The binder covers a surface made of a strand and an adjacent helix, the helix bearing both hydrophobic and charged side chains. The target is a protein from Spiruromorpha nematodes that contains a cytosolic fatty-acid binding protein domain, and the binder is a 67-residue minibinder. All structures and binding outcomes described here are computed, and none comes from an assay.

Target sequence: MKLNFSWLSSLLLLTLPYVLPTNFKKLPSVFFGKYTLKKSINLDEYLTARGYKWFTRRLILIASVTKIIREAASGLPSRYDMETLTWKKNVLYTDFTLGTSFLSSHLEDGLFNVTIDICEDGTVMTENVIRLENPEDNEMFRYTREDDYLIMRTTWKGVNAAGFYRKVCSYDRNNYAEFC

Starting binder: QEIDYDYDSPLVQKLKSLIAENPDDLSDIIDFDGDPDDEPDSSPLSGAIAKLRNRMISLLREIERER

Predicted complex (target, then binder):
């Protein structure tokens, strides 16, 4: 009996989709960077609609917020890291792929199912945040790049809010300022 | 409403320092998250915590006036 080479080739072909990563979306490199919140629109109104009280809103409205988006420190292809750094709490998404959900903390207490994705034309990065214990608490943040800004937009209970994060230009060791 | 953020503001830095110096008291202040414009002359918070809260409210109002 020959267990012939063509049968083994056919078995290899049947397993090929399970070995190779398929359809890994790429995050356009224009989104990579470190960004600091410089302007907001309707953030107080948005926080009111989220149920935050006066004092907590005042503190949030003075807090620094930094967002970092980069290729994953792991070096794995089509994997990304995203950080949101505040004076009270940091949220780190590590080693994620676009379009697949993962569990994470977020700025509010609780556990969330998070999906980061990119729109068809590559101009809008989305962050979908769903509270695990209450999936009706389901929020979509939409990110665009305009000039040196990363602009985050969301809508909650009719309130349209935006955050304008300016790209931080790091000091270059070659002694000239790099504009990002 | 638009808000422009100036993290180098001396008032913002003073408020951040005040919070950093009193980290345990902040949770009590947050739990008593009432609008200061509607409060009576006396506060239900302890004297030291109420004093800290009043200092924070004063700084927050000054920051809003600069914005």
């Amino acid at each position: 009996m020959k267990l012939n080479f063509s049968w083994l080739s056919s078995l290899l072909l049947l397993t090929l989709p399970y070995v190779l990563p398929t359809n890994f979306k790429k995050l356009p490199s224009v989104f990579f960077g470190k960004y600091t919140l410089k302007k907001s629109i309707n953030l107080d109104e948005y926080l009111t609609a989220r149920g935050y009280k006066w004092f907590t809103r005042r503190l949030i409205l003075i807090a620094s917020v930094t967002k970092i988006i980069r290729e994953a420190a792991s070096g794995l292809p089509s994997r990304y890291d995203m950080e949101t750094l505040t004076w009270k709490k940091n949220v780190l998404y590590t080693d994620f792929t676009l379009g697949t959900s993962f569990l994470s903390s977020h700025l509010e207490d609780g556990l969330f199912n998070v999906t980061i994705d990119i729109c068809e034309d590559g101009t809008v990065m989305t962050e979908n945040v769903i509270r695990l214990e209450n999936p009706e608490d389901n929020e979509m943040f939409r990110y665009t790049r305009e000039d040196d800004y990363l602009i985050m937009r969301t809508t909650w209970k009719g309130v349209n809010a935006a955050g304008f994060y300016r790209k931080v230009c790091s000091y270059d060791r070659n002694n000239y300022a790099e504009f990002c | 409403q638009e808000i422009d953020y100036d993290y180098d503001s001396p008032l913002v830095q003073k408020l951040k320092s005040l919070i950093a110096e009193n980290p345990d008291d902040l949770s009590d202040i947050i739990d008593f998250d009432g609008d200061p414009d509607d409060e009576p002359d006396s506060s239900p918070l302890s004297g030291a915590i109420a004093k800290l809260r009043n200092r924070m409210i004063s700084l927050l109002r000054e920051i809003e006036r600069e914005r």

The binder's N-terminal strand pairs with the target's strand from Lys38 to Asn42, while its helices and a loop surround the target's Trp54, Phe55, Leu59 and Ile62. Each mutant is made from the best design so far, the incumbent, and compared with it.

With Glu64 to Lys, the predicted hold on the target is far looser. Glu64, in the binder's third helix, forms a salt bridge with target Arg58, whereas lysine finds no steady partner and probably suffers from the like charge. The binder's distant Gln1 and Ile3 also lose hydrogen bonds to the target.

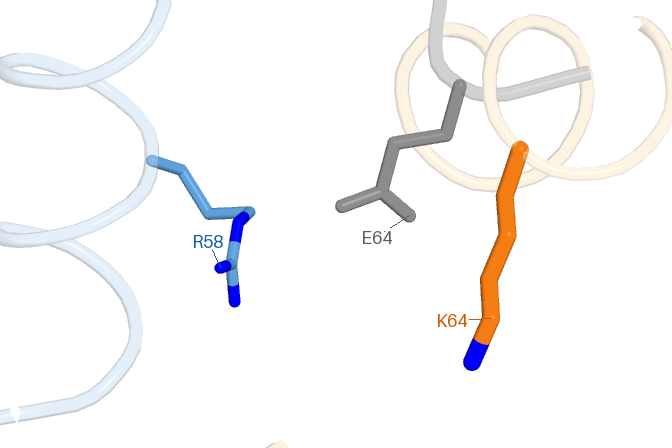
Glu64 to Lys beside target Arg58, with the old side chain gray, the new one orange and target residues blue. These views use one predicted model apiece and draw its polar contacts as dashes; the text follows the consensus of the predictions, so the two can differ.

For Ile30 to Met, in the second helix, the computed verdict is neutral. Methionine keeps isoleucine's contact with target Leu59 and also reaches Thr56, while binder Ile63 leaves target Ile62, for no clear net benefit.

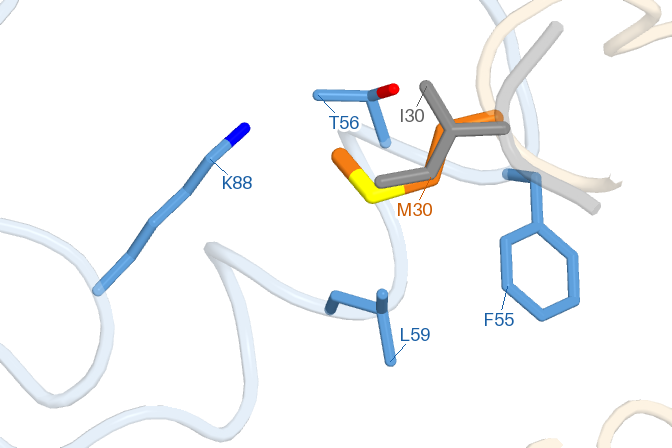
Ile30 to Met near target Phe55, Thr56 and Leu59.

Arg67 to Phe is a predicted loser for binding. The C-terminal arginine donates a hydrogen bond to the backbone of target Leu61. Phenylalanine cannot do so and rests against target Ile62 instead, apparently a poor exchange.

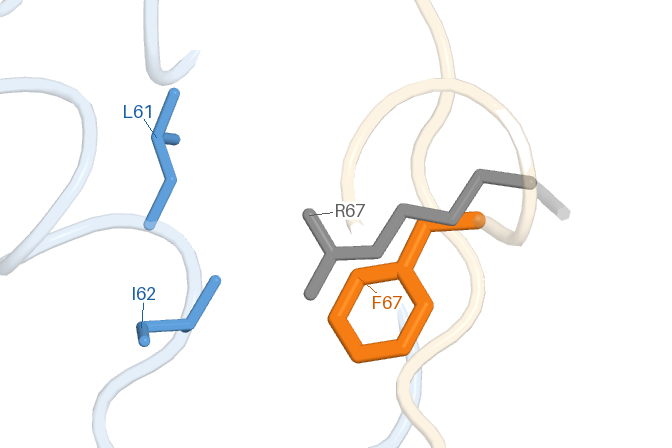
Arg67 to Phe with target Leu61 and Ile62.

Asp4 to Glu appears inconsequential for modelled binding. This strand aspartate only grazes target Lys38 and Lys39. The longer glutamate lies against Lys39 but forms no salt bridge.

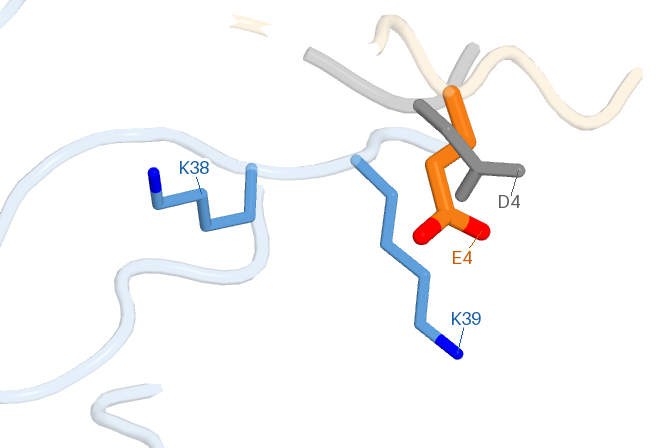
Asp4 to Glu beside target Lys38 and Lys39.

Predicted binding strength for Glu2 to Asp is far below the incumbent's. Glu2, in the strand, lies along target Lys39, while aspartate merely brushes Ile41 and Asn42. Binder Gln1 and Ile3 lose their hydrogen bonds to the target's Asn42 and Ser40, suggesting that charge without sufficient reach cannot secure the strand.

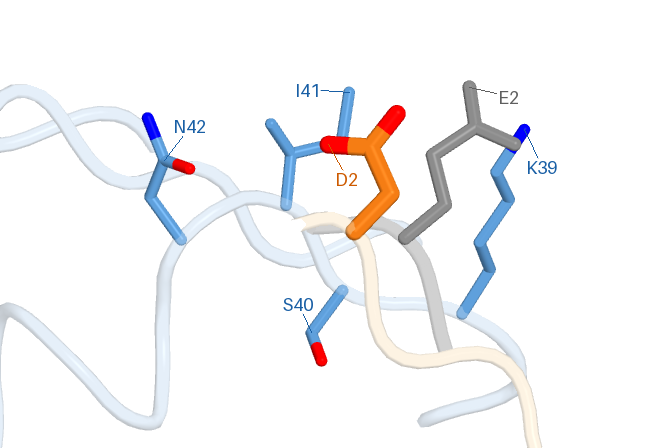
Glu2 to Asp with target Lys39, Ile41 and Asn42.

Glu2 to Ser leaves the modelled grip much looser than the incumbent's. Serine also gives up target Lys39, and binder Tyr5 loses its backbone hydrogen bond with target Lys38. Both shorter residues thus disturb the strand pairing, which points to a need for glutamate's length.

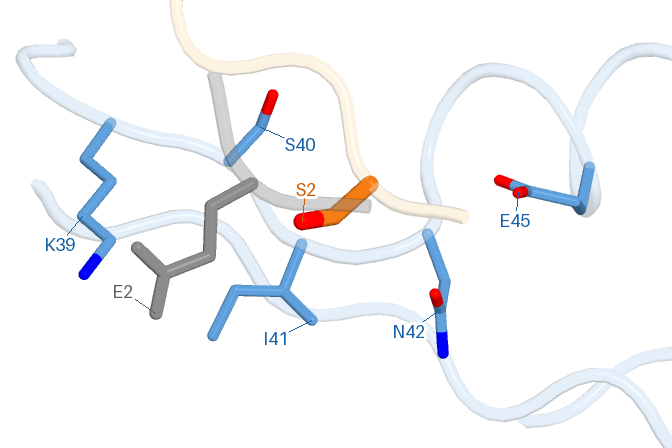
Glu2 to Ser near target Lys39, Ser40, Asn42 and Glu45.

The predicted verdict on Ile57 to Val, in the third helix, is neutral. Both side chains sit against target Trp54 and Phe55, so the extra carbon of isoleucine seems dispensable.

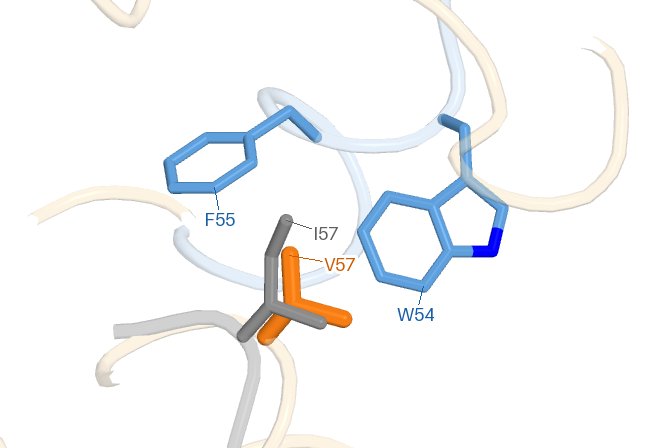
Ile57 to Val against target Trp54 and Phe55.

Arg53 to Thr loses heavily in predicted binding. This third-helix arginine only skims target Phe55, and threonine makes no steady contact, yet the pose shifts and binder Gln1 and Ile3 lose their hydrogen bonds to the target. The local contact hardly explains this; a β-branched residue may unsettle the helix.

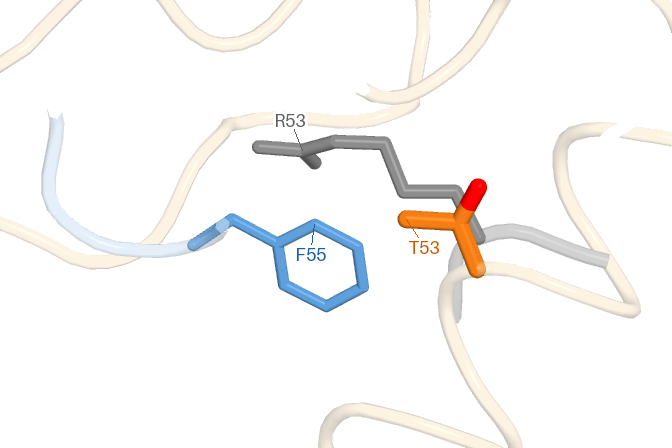
Arg53 to Thr near target Phe55.

Placed in the incumbent, Asp4 to Trp seems to make little difference to computed binding. Tryptophan lies against target Lys39, as glutamate does. Tolerance of such different side chains suggests that the strand asks little of this one.

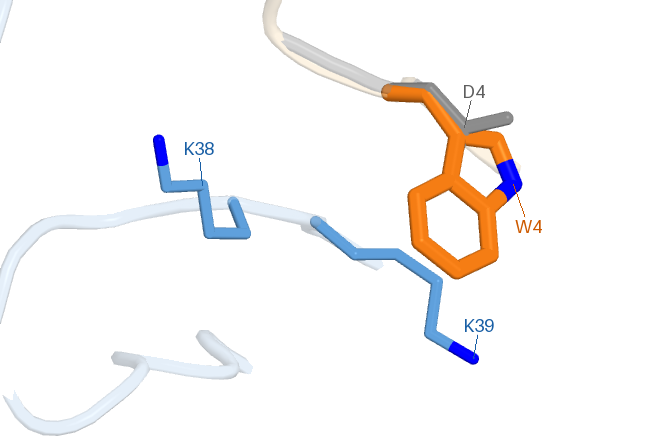
Asp4 to Trp beside target Lys38 and Lys39.

Modelled affinity for Asp35 to Glu is lower than the incumbent's. The loop aspartate rests on target Trp54, whereas glutamate only grazes Lys53. Binder Asp33 also loses hydrogen bonds to the backbone of target Trp54 and Phe55, so the added length probably distorts the loop.

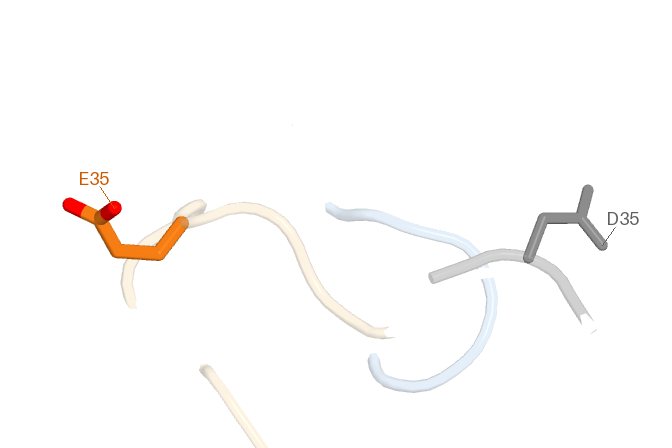
Asp35 to Glu, with the old binder laid onto the new pose and no target residue close enough to draw.

With Lys16 to Ala, in the first helix, the predicted hold is neither firmer nor looser. A glancing contact with target Ser64 gives way to one between alanine and target Trp87, and the position appears peripheral.

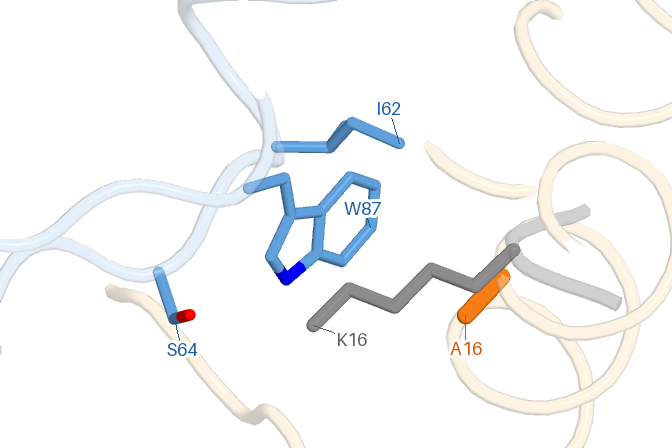
Lys16 to Ala near target Ile62, Ser64 and Trp87.

For Ile3 to Phe, the computed verdict is strongly unfavorable. Isoleucine pairs its backbone with target Ser40 and sets its side chain against Leu61. Phenylalanine does neither, and binder Gln1 lets go of target Asn42. The ring is probably too bulky to fit with the strands paired.

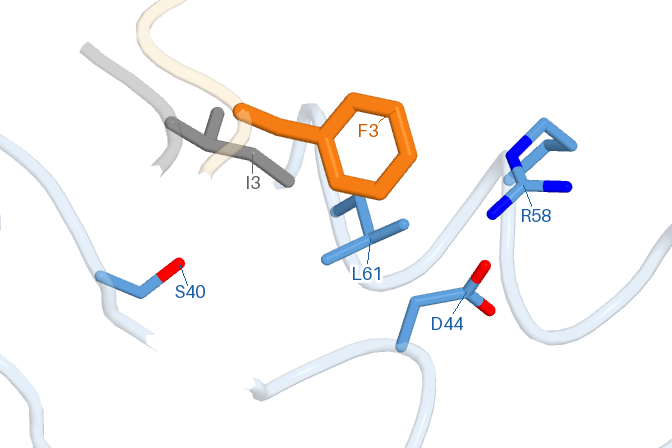
Ile3 to Phe with target Ser40, Arg58 and Leu61.

Ile30 to Leu is a predicted winner and becomes the incumbent. Isoleucine rests on target Leu59, while leucine only lightly touches Phe55, Thr56 and Leu59, so the contacts do not explain the gain. Leucine suits helices better, but so does methionine, which is neutral here; a specific matter of shape is therefore more plausible.

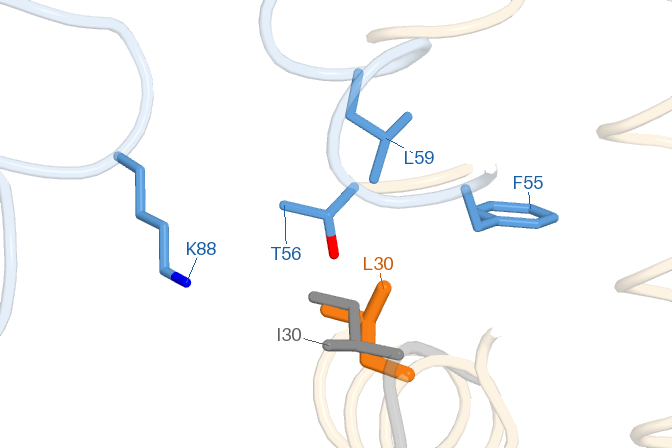
Ile30 to Leu near target Phe55, Thr56 and Leu59.

Gln1 to Trp, in this new incumbent, appears highly unfavorable to modelled binding. Glutamine pairs its backbone with target Asn42 and touches Glu45, but tryptophan only grazes Lys39. Binder Glu2 loses a salt bridge with that lysine and Ile3 its bond with target Ser40, as though the large ring peels the strand end away.

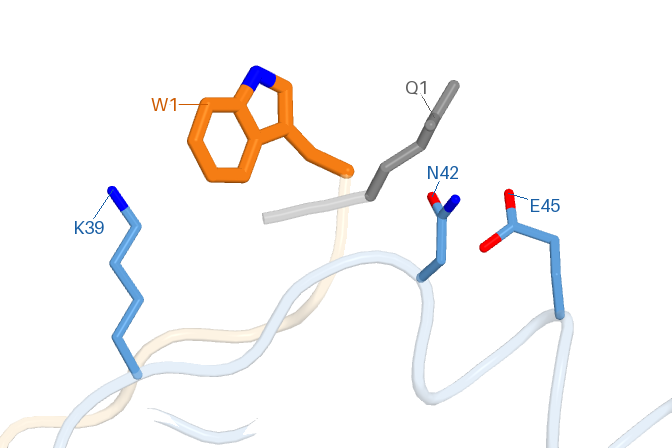
Gln1 to Trp with target Lys39, Asn42 and Glu45.

Predicted binding strength for Leu15 to Val is higher, and this mutation is carried forward alongside Leu30. Both side chains contact target Ile62 from the first helix. With valine, binder Val12 also reaches Ile62 and Glu64 lies closer against target Arg58, although Lys16 leaves target Trp87. The smaller residue may let the helices settle nearer the target.

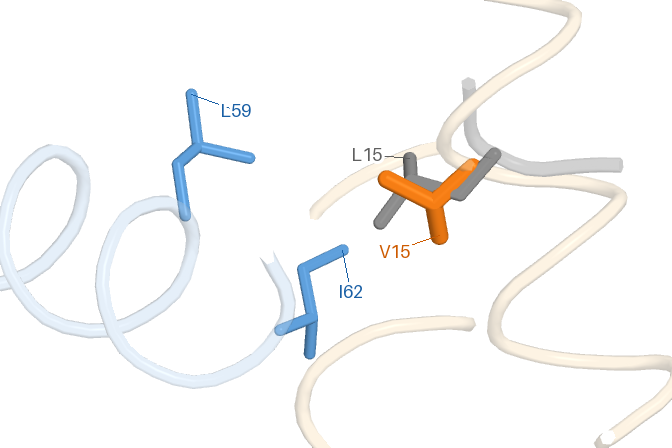
Leu15 to Val beside target Leu59 and Ile62.

Asp33 to Asn loosens the computed hold relative to the incumbent. The loop aspartate accepts hydrogen bonds from the backbone of target Phe55 and Thr56 and from the Thr56 side chain. Asparagine keeps the side-chain bond and pairs its own backbone with Phe55, but its amide no longer engages the target backbone. A carboxylate probably caps the start of this target helix better.

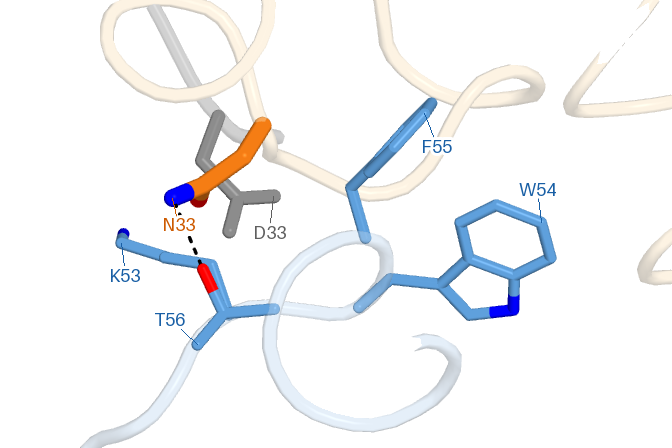
Asp33 to Asn with target Lys53, Trp54, Phe55 and Thr56.

The predicted verdict on Glu64 to Asp is neutral. Aspartate preserves both the contact and the salt bridge with target Arg58. Taken with the lysine mutant, this suggests that charge matters more than length here.

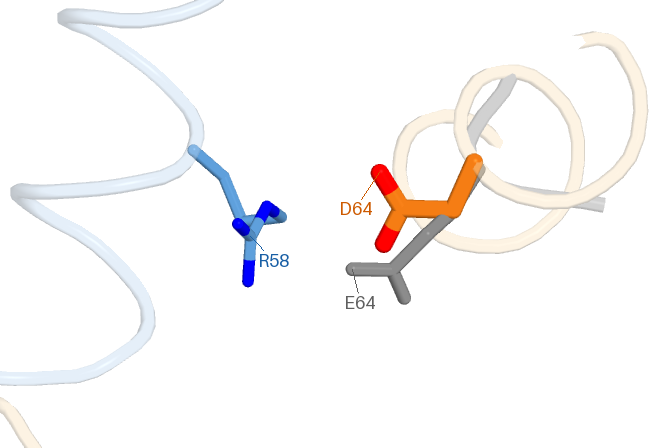
Glu64 to Asp beside target Arg58.

Gln1 to His counts as neutral for modelled binding. Histidine retains the hydrogen bonds to target Asn42 and Glu45, all made through the binder's backbone. The terminus apparently accepts a side chain that leaves these in place, which tryptophan does not.

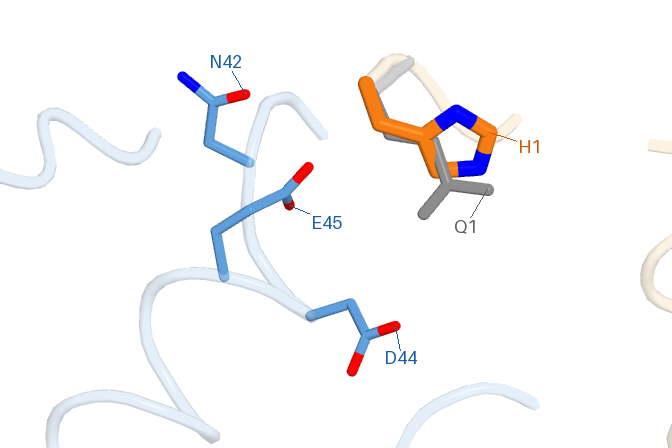
Gln1 to His near target Asn42, Asp44 and Glu45.

The best design carries Ile30 to Leu and Leu15 to Val. Its predicted binding is far better than that of the starting binder, and its interface is modelled with confidence.

Final binder: QEIDYDYDSPLVQKVKSLIAENPDDLSDILDFDGDPDDEPDSSPLSGAIAKLRNRMISLLREIERER

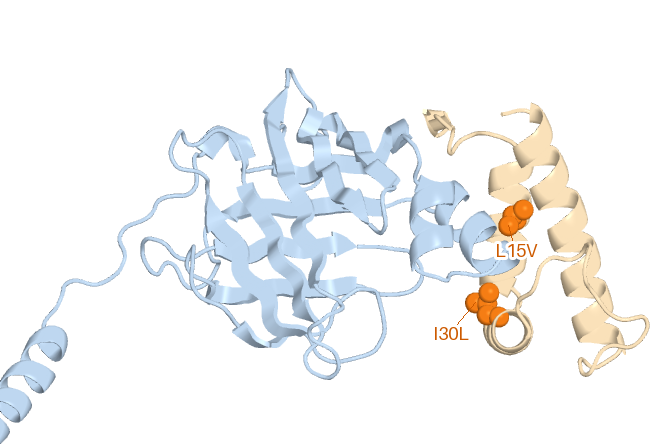
The final complex, with the target pale blue, the binder pale orange and the side chains that differ from the start as orange spheres.

The predictions favor, first, a binder strand that stays paired with the target's Lys38, Ser40 and Asn42, since every large loss comes with broken hydrogen bonds there. That means glutamine or histidine at binder position 1, a long acidic Glu2 for target Lys39, and a compact aliphatic Ile3 for target Leu61. Binder Tyr5, never mutated, lies across this region, and position 4 is permissive.

Around the target helix, they favor aliphatic side chains chosen for fit over size: binder Val15 against Ile62, Leu30 beside Phe55, and isoleucine or valine at 57 against Trp54 and Phe55. The polar anchors are binder Asp33 at the start of that helix, supported by a short Asp35, an acid at 64 facing target Arg58, and Arg67 bonded to the backbone of target Leu61. Binder Arg53 is best retained despite its modest contact. The changes to avoid are tryptophan at 1, shorter residues at 2, phenylalanine at 3 or 67, an amide at 33, a longer acid at 35, threonine at 53 and a positive charge at 64.